Interviewer: Which residue stands out at this site, and what are the starting sequences?

Designer: A phenylalanine on one of the target's strands, surrounded by side chains from all three of the nanobody's binding loops. The target is acylphosphatase from Hydra vulgaris. Nothing here is measured: every structure and outcome comes from computational prediction.

Interviewer: Then here is the target: MASPGYNVTVFFEVFGKVQNVFFRKYTQKNARILGLTGWVMNTKENTVVGVIQGNEESVNKMKQWLTNEGSPKSKIEKCLFREEIASSFNTFDIRK

And the starting nanobody, our template, numbered sequentially along its chain: EVQLVESGGGLVQAGGSLRLSCVASGITVDTSVLAWYRQPPGNERDWVATIYRETHFYADSVKGRFTVSRDNAKNTLYLQMNSLEPEDTATYYCWDYGEAIWGQGTLVTVSS

Predicted structure:
Amino acid sequence: MASPGYNVTVFFEVFGKVQNVFFRKYTQKNARILGLTGWVMNTKENTVVGVIQGNEESVNKMKQWLTNEGSPKSKIEKCLFREEIASSFNTFDIRK
Amino acid sequence: EVQLVESGGGLVQAGGSLRLSCVASGITVDTSVLAWYRQPPGNERDWVATIYRETHFYADSVKGRFTVSRDNAKNTLYLQMNSLEPEDTATYYCWDYGEAIWGQGTLVTVSS
């Protein structure tokens, strides 16, 4: 079995109506509730990108939220994920 | 004005190595979310690697062979490509997620 310290690290990019709808704030809130670390930011292509890191179950739940729900006023068109096994963060931050 | 300029491409034999550079202006590579993509002849662009600070992500096809890195003093992103295969033949592009800007590309040809 992989050690308990083996985290799943996922880069995500979310497309759709995902800026100016509090998406980053809800992403941070949900990540913290799930015990995930990482960061999130807006892009000039009107997408939201970021990294989530944590145990596989929590990461999978967050991927489902990013893909299927998002913030209340968001409209998610698609979401891309890229995975890596080893990296660590201490917090989950919104980047400016 | 944001610009990304790739260089270092060329012809190399299978099993060989090559290092690509992407010199940035108008952004700071240290704080940017950057990626390498490649476009094989007659195909769509494929993701190769992403880097932000100490995190980096690789496509399965290049894991263990390619390493993405940066030199903050030169404001440059690198892609070290080892154990090159003919399937790695492509035009390689750097990409900045924040500014949504592509470079012009550099051609890598791997001969058998």

That phenylalanine is the target's F11. The first design is T55W/A100D. The binder's T55, in CDR2, rests on target F89, and A100, in CDR3, lies against target K44 and E45. What happens?

Designer: Predicted binding is much weaker, and no reliable pose emerges. Tryptophan may be too bulky, or aspartate may repel E45; the pair doesn't tell us which.

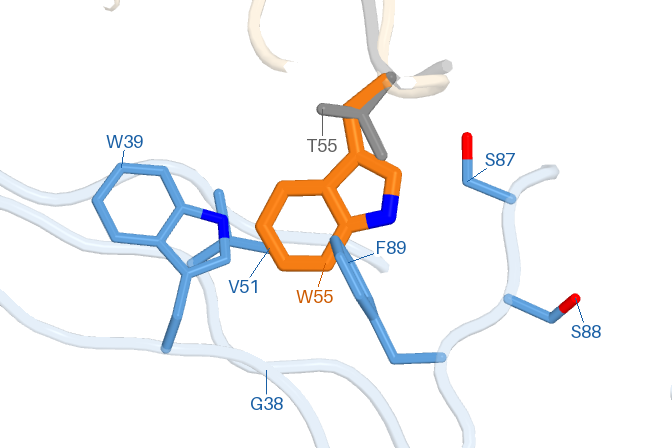
T55W overlaid on the template's pose near target W39, V51 and F89, with the old side chain gray, the new one orange and target residues blue. Here and below, any dashes link polar atoms that lie close in one sampled model; the text counts only contacts that most of the models share.

Interviewer: What about Y52F? This CDR2 tyrosine touches the target's W39 and R95, and hydrogen-bonds to the latter.

Designer: Predicted affinity is essentially unchanged, so the template stays. Phenylalanine keeps the W39 contact and loses R95, which suggests the hydroxyl's hydrogen bond contributes little.

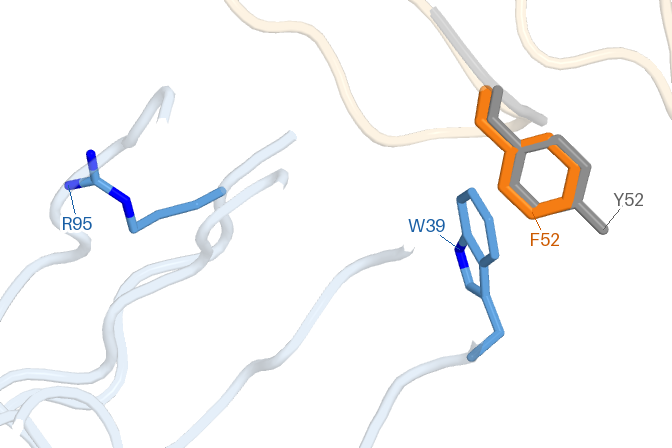
Y52F with target W39 and R95.

Interviewer: Next is G98R, in CDR3, where the glycine makes a backbone-to-backbone hydrogen bond with target K44.

Designer: It outperforms the template in silico and takes its place. The backbone bond survives, and arginine adds packing against target M41. Its long aliphatic stem probably covers the methionine while leaving the charged tip room to reach polar surroundings.

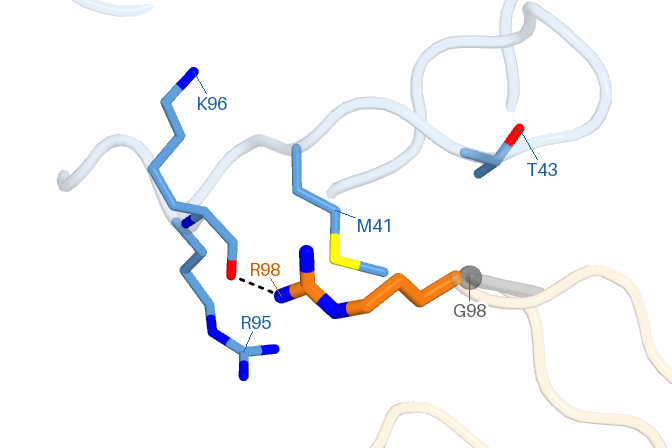
G98R with target M41, T43, R95 and K96.

Interviewer: And Y58L/Y97K? The binder's Y58, in CDR2, only grazes target E84, while Y97, in CDR3, sits against F11.

Designer: Predicted affinity decreases sharply, leaving no dependable pose. Replacing an aromatic partner of F11 with a flexible, charged chain is a plausible cause, though the leucine may contribute.

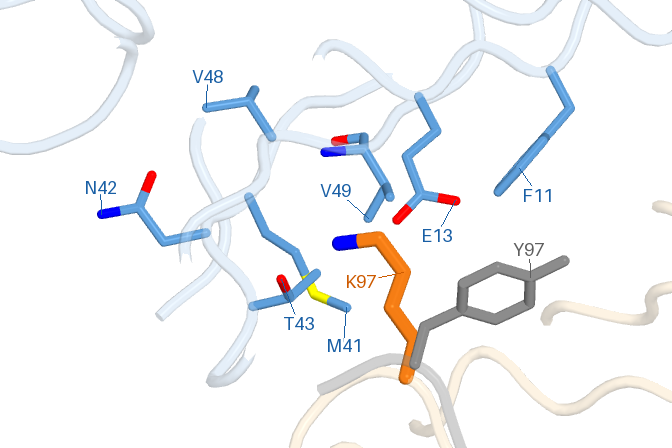
Y97K overlaid on the template's pose near target F11, E13 and M41.

Interviewer: How does E54Y/R98D fare? CDR2's E54 touches target S87, and R98 has its contacts with M41 and K44.

Designer: It underperforms badly in silico, and the binder can't be placed with confidence. Aspartate reverses the charge at 98 and has little stem to cover M41. The tyrosine's share of the loss is unknown.

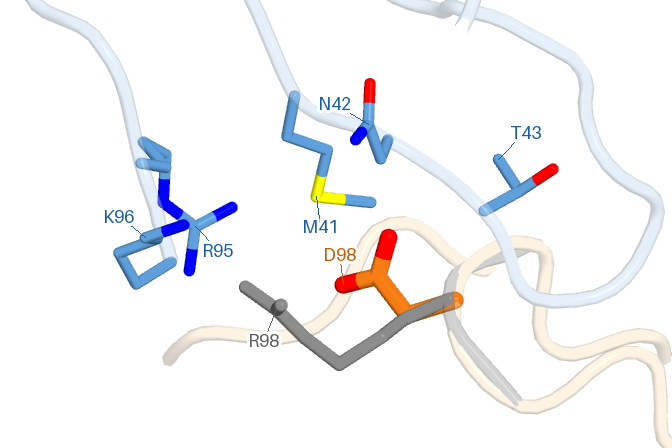
R98D overlaid on the template's pose near target M41, R95 and K96.

Interviewer: Y52N/Y97N replaces two binder tyrosines, one against target W39 and R95, the other against F11. What is the result?

Designer: Much weaker predicted binding, with no settled pose. Small, polar asparagines are likely poor covers for two aromatic target residues, although either edit could be responsible.

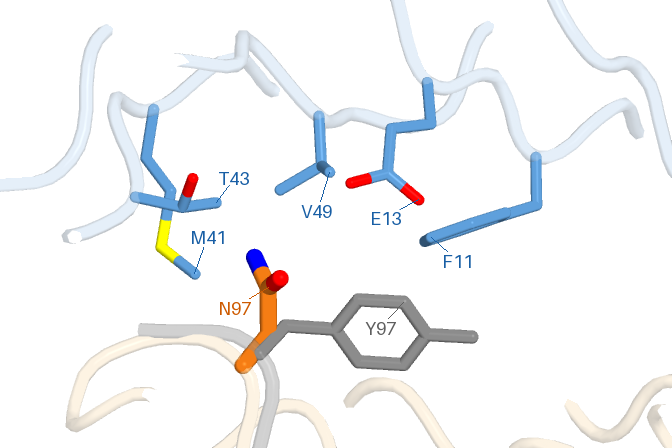
Y97N overlaid on the template's pose near target F11, M41 and V49.

Interviewer: What does R98E do, at the binder position touching target M41 and K44?

Designer: Predicted affinity falls steeply, and the pose becomes uncertain. As a single edit, it pins the loss on position 98. Glutamate is shorter than arginine and opposite in charge. Simple charge matching wouldn't anticipate this, since the target's R95 and K96 are nearby.

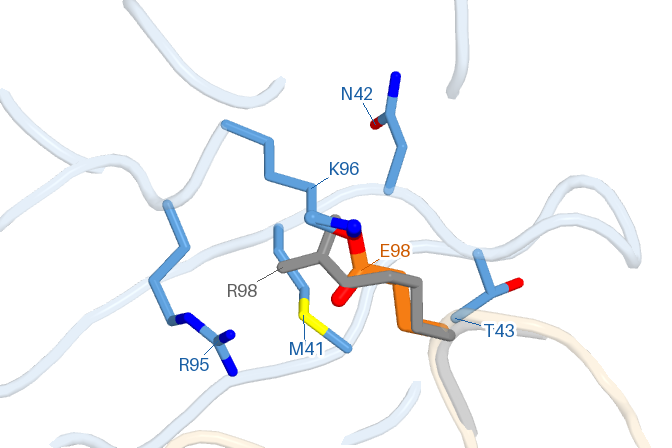
R98E with target M41, T43, R95 and K96.

Interviewer: Now T31D/Y97L. The binder's T31, in CDR1, just brushes target R95 in this template, and Y97 meets F11.

Designer: This design does far worse in silico and yields no trustworthy pose. Leucine is hydrophobic but lacks the flat ring that may suit F11. The new aspartate could also be unfavorable.

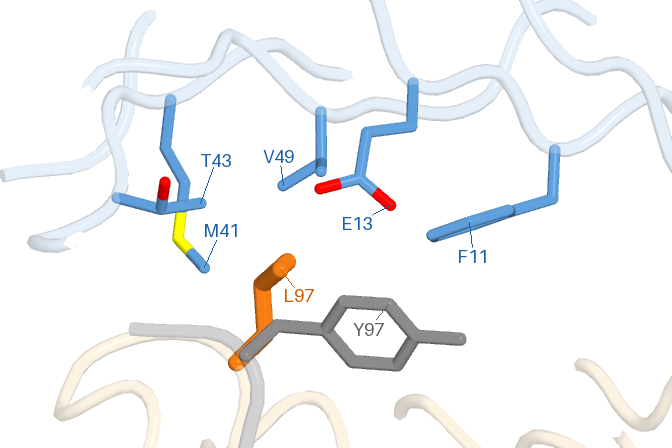
Y97L overlaid on the template's pose near target F11, M41 and V49.

Interviewer: And Y97L/A100Y, changing the binder's contact with F11 along with the alanine beside target K44 and E45?

Designer: Predicted binding is far weaker, again without a clear pose. Y97L is common to both designs, which raises suspicion without isolating it. A tyrosine at 100 might also crowd the target's loop.

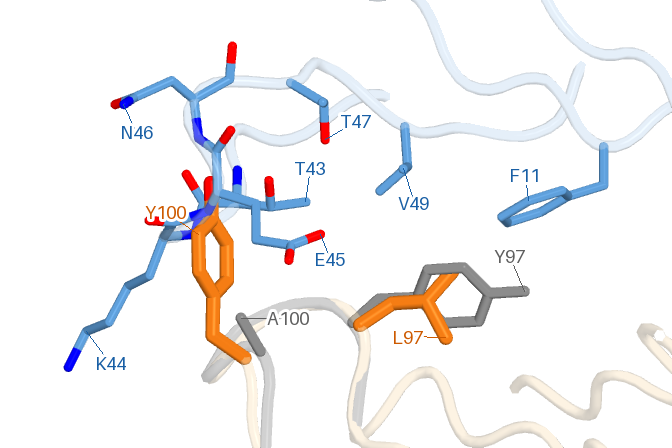
Y97L/A100Y overlaid on the template's pose near target F11, K44 and E45.

Interviewer: What about F57V/R98I? CDR2's F57 spans the target's T9, V10, F11, V51, E83 and E84, and R98 meets M41 and K44.

Designer: There is a large decrease in predicted affinity. Valine reaches only E83, while isoleucine retains both of arginine's contacts. Elsewhere, binder Y52 gains target M41, T55 gains target V51 and Y97 picks up target E13, while binder W95 loses target E45. Valine seems too small to fill the phenylalanine's space, but the isoleucine may matter too.

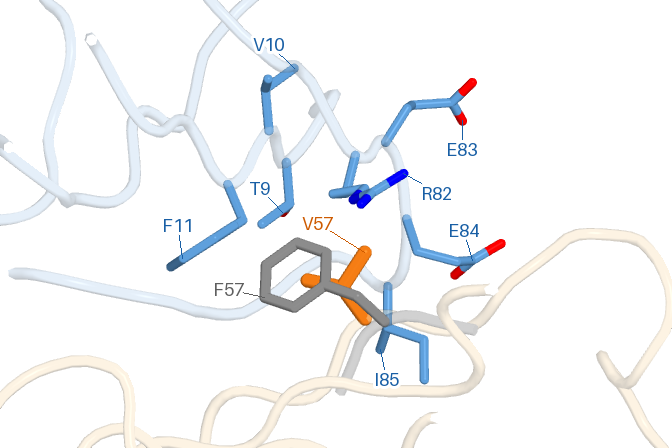
F57V with target T9, V10, F11, E83 and E84.

Interviewer: Then comes R98T alone, again where the binder meets target M41 and K44.

Designer: It underperforms the template by a wide margin in silico. Threonine still touches M41 and keeps the backbone bond to K44, so the contacts don't explain it. Arginine's reach or charge may help, and threonine's branching may also strain a loop that accommodates glycine.

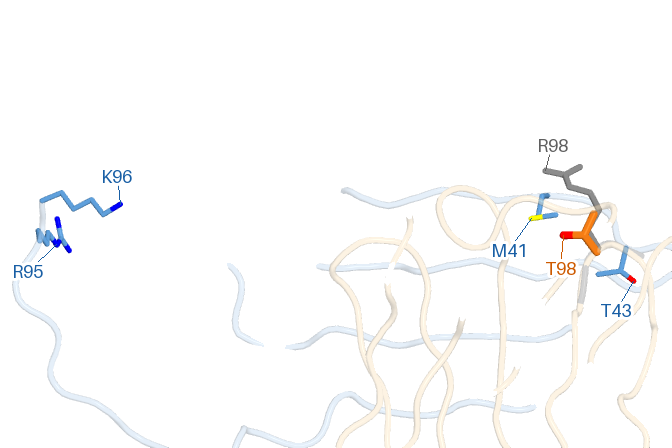
R98T with target M41, T43, R95 and K96.

Interviewer: How about Y52L/Y58W? The binder's Y52 contacts target W39 and R95, and Y58 skims target E84.

Designer: Predicted binding is stronger, and this becomes the template, carrying G98R as well. Leucine keeps W39 and gives up R95, tryptophan still only skims E84, and binder F57 loses target V51. Those contacts don't account for the gain, and neither edit can claim it alone. As with Y52F, a nonpolar side chain against W39 appears sufficient.

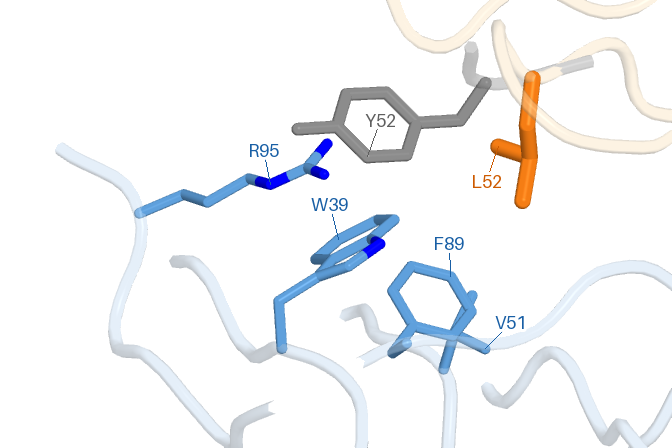
Y52L with target W39, V51, F89 and R95.

Interviewer: Next, V33F. This CDR1 valine nestles among the target's F11, W39 and M41.

Designer: Predicted affinity decreases greatly, and no convincing pose remains. The patch is hydrophobic, but valine probably fills the available room already, so a ring would push the surfaces apart.

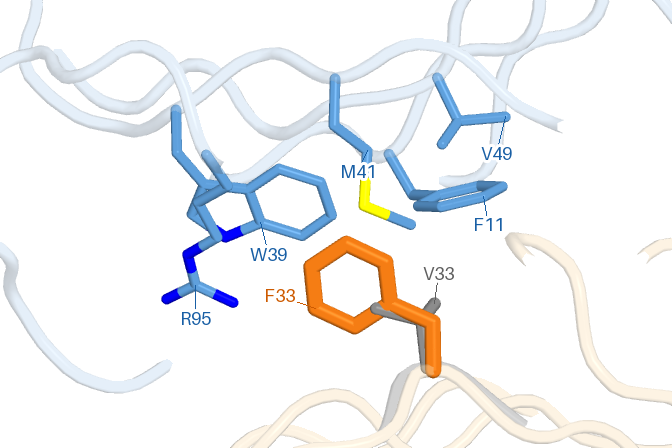
V33F overlaid on the template's pose near target F11, W39 and M41.

Interviewer: What of F57P/Y97R? Binder F57 now lies across target T9 to F11 and R82 to E84, and Y97 touches F11.

Designer: In silico it falls far behind, with no credible pose. Two rings flanking F11 disappear together, and proline may also distort the binder's backbone. Their effects can't be separated.

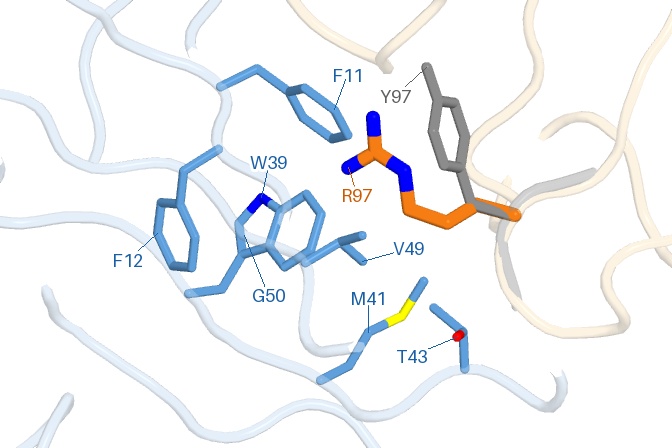
Y97R overlaid on the template's pose near target F11, M41 and V49.

Interviewer: And V33W, at the binder valine surrounded by target F11, W39 and M41?

Designer: Predicted binding weakens drastically, and the placement is unresolved. Tryptophan is larger still than phenylalanine, so both results point to a tight space.

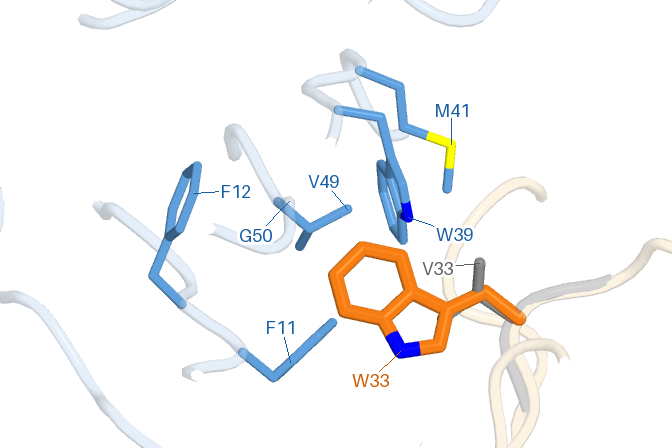
V33W overlaid on the template's pose near target F11, W39 and M41.

Interviewer: What happens with F57R, replacing the binder ring that bridges the target's T9 to F11 and R82 to E84 stretches?

Designer: It heavily underperforms in silico and finds no reliable pose. Arginine might seem suited to the glutamates, but target R82 is there too. Along with the valine and proline designs, this single edit suggests the spot favors a broad, flat, uncharged side chain.

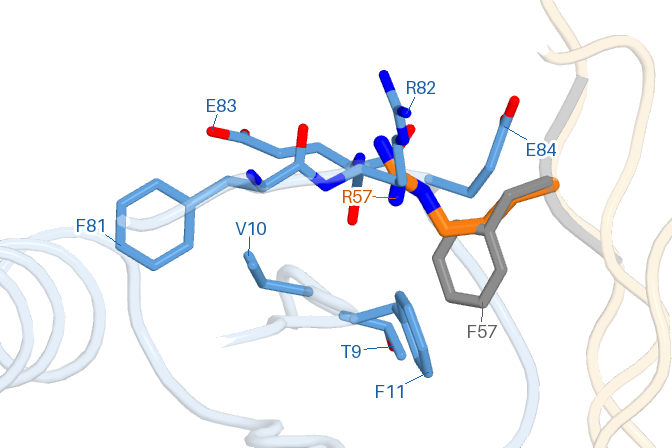
F57R overlaid on the template's pose near target F11, R82, E83 and E84.

Interviewer: And W58D/Y97W? The binder's W58 lightly touches target E84, and Y97 rests on F11.

Designer: Predicted affinity drops a long way, and the pose is in doubt. Aspartate could repel E84, or tryptophan could be oversized beside F11. Keeping an aromatic at 97 doesn't secure this pair.

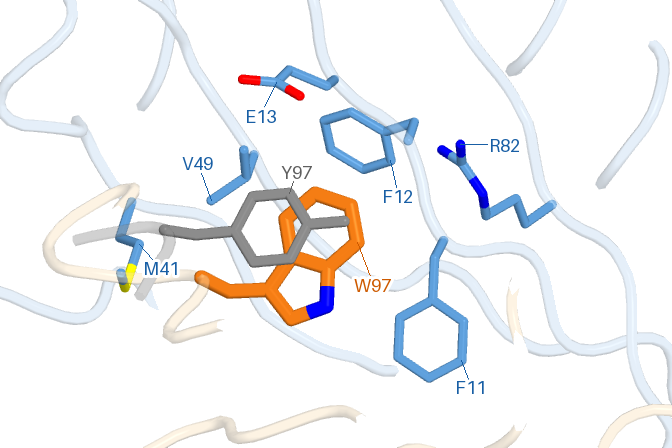
Y97W with target F11, E13, M41 and V49.

Interviewer: Which design comes out best overall?

Designer: The one carrying Y52L/Y58W/G98R. Its predicted binding is much stronger than the starting nanobody's, though the modelled interface is only moderately confident. Its sequence is: EVQLVESGGGLVQAGGSLRLSCVASGITVDTSVLAWYRQPPGNERDWVATILRETHFWADSVKGRFTVSRDNAKNTLYLQMNSLEPEDTATYYCWDYREAIWGQGTLVTVSS

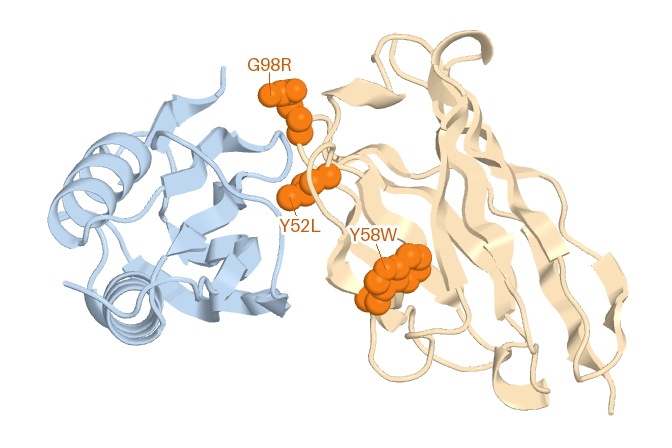
The final complex, target pale blue and binder pale orange, with Y52L, Y58W and G98R as orange spheres.

Interviewer: So what does this target want from a binder?

Designer: The predictions favor close, nonpolar cover for the target's F11, W39 and M41. On the binder, that means compact V33 among all three, T50 against F11, and F57 bridging two target strands. Y97 also looks worth keeping, though it is only ever changed alongside another residue. At 52, leucine or phenylalanine can cover W39 without a hydroxyl, and leucine is favored when paired with W58.

At 98, they favor arginine, which lies on target M41 and, in the final model, hydrogen-bonds to the backbone of target K44 and K96. Salt bridges line the rim, from binder E54, K63 and E99 to target R95, E84 and K44 respectively, but no single edit tests them.

The predictions argue against large rings at 33, losing the ring at 57, and acidic or short, branched side chains at 98.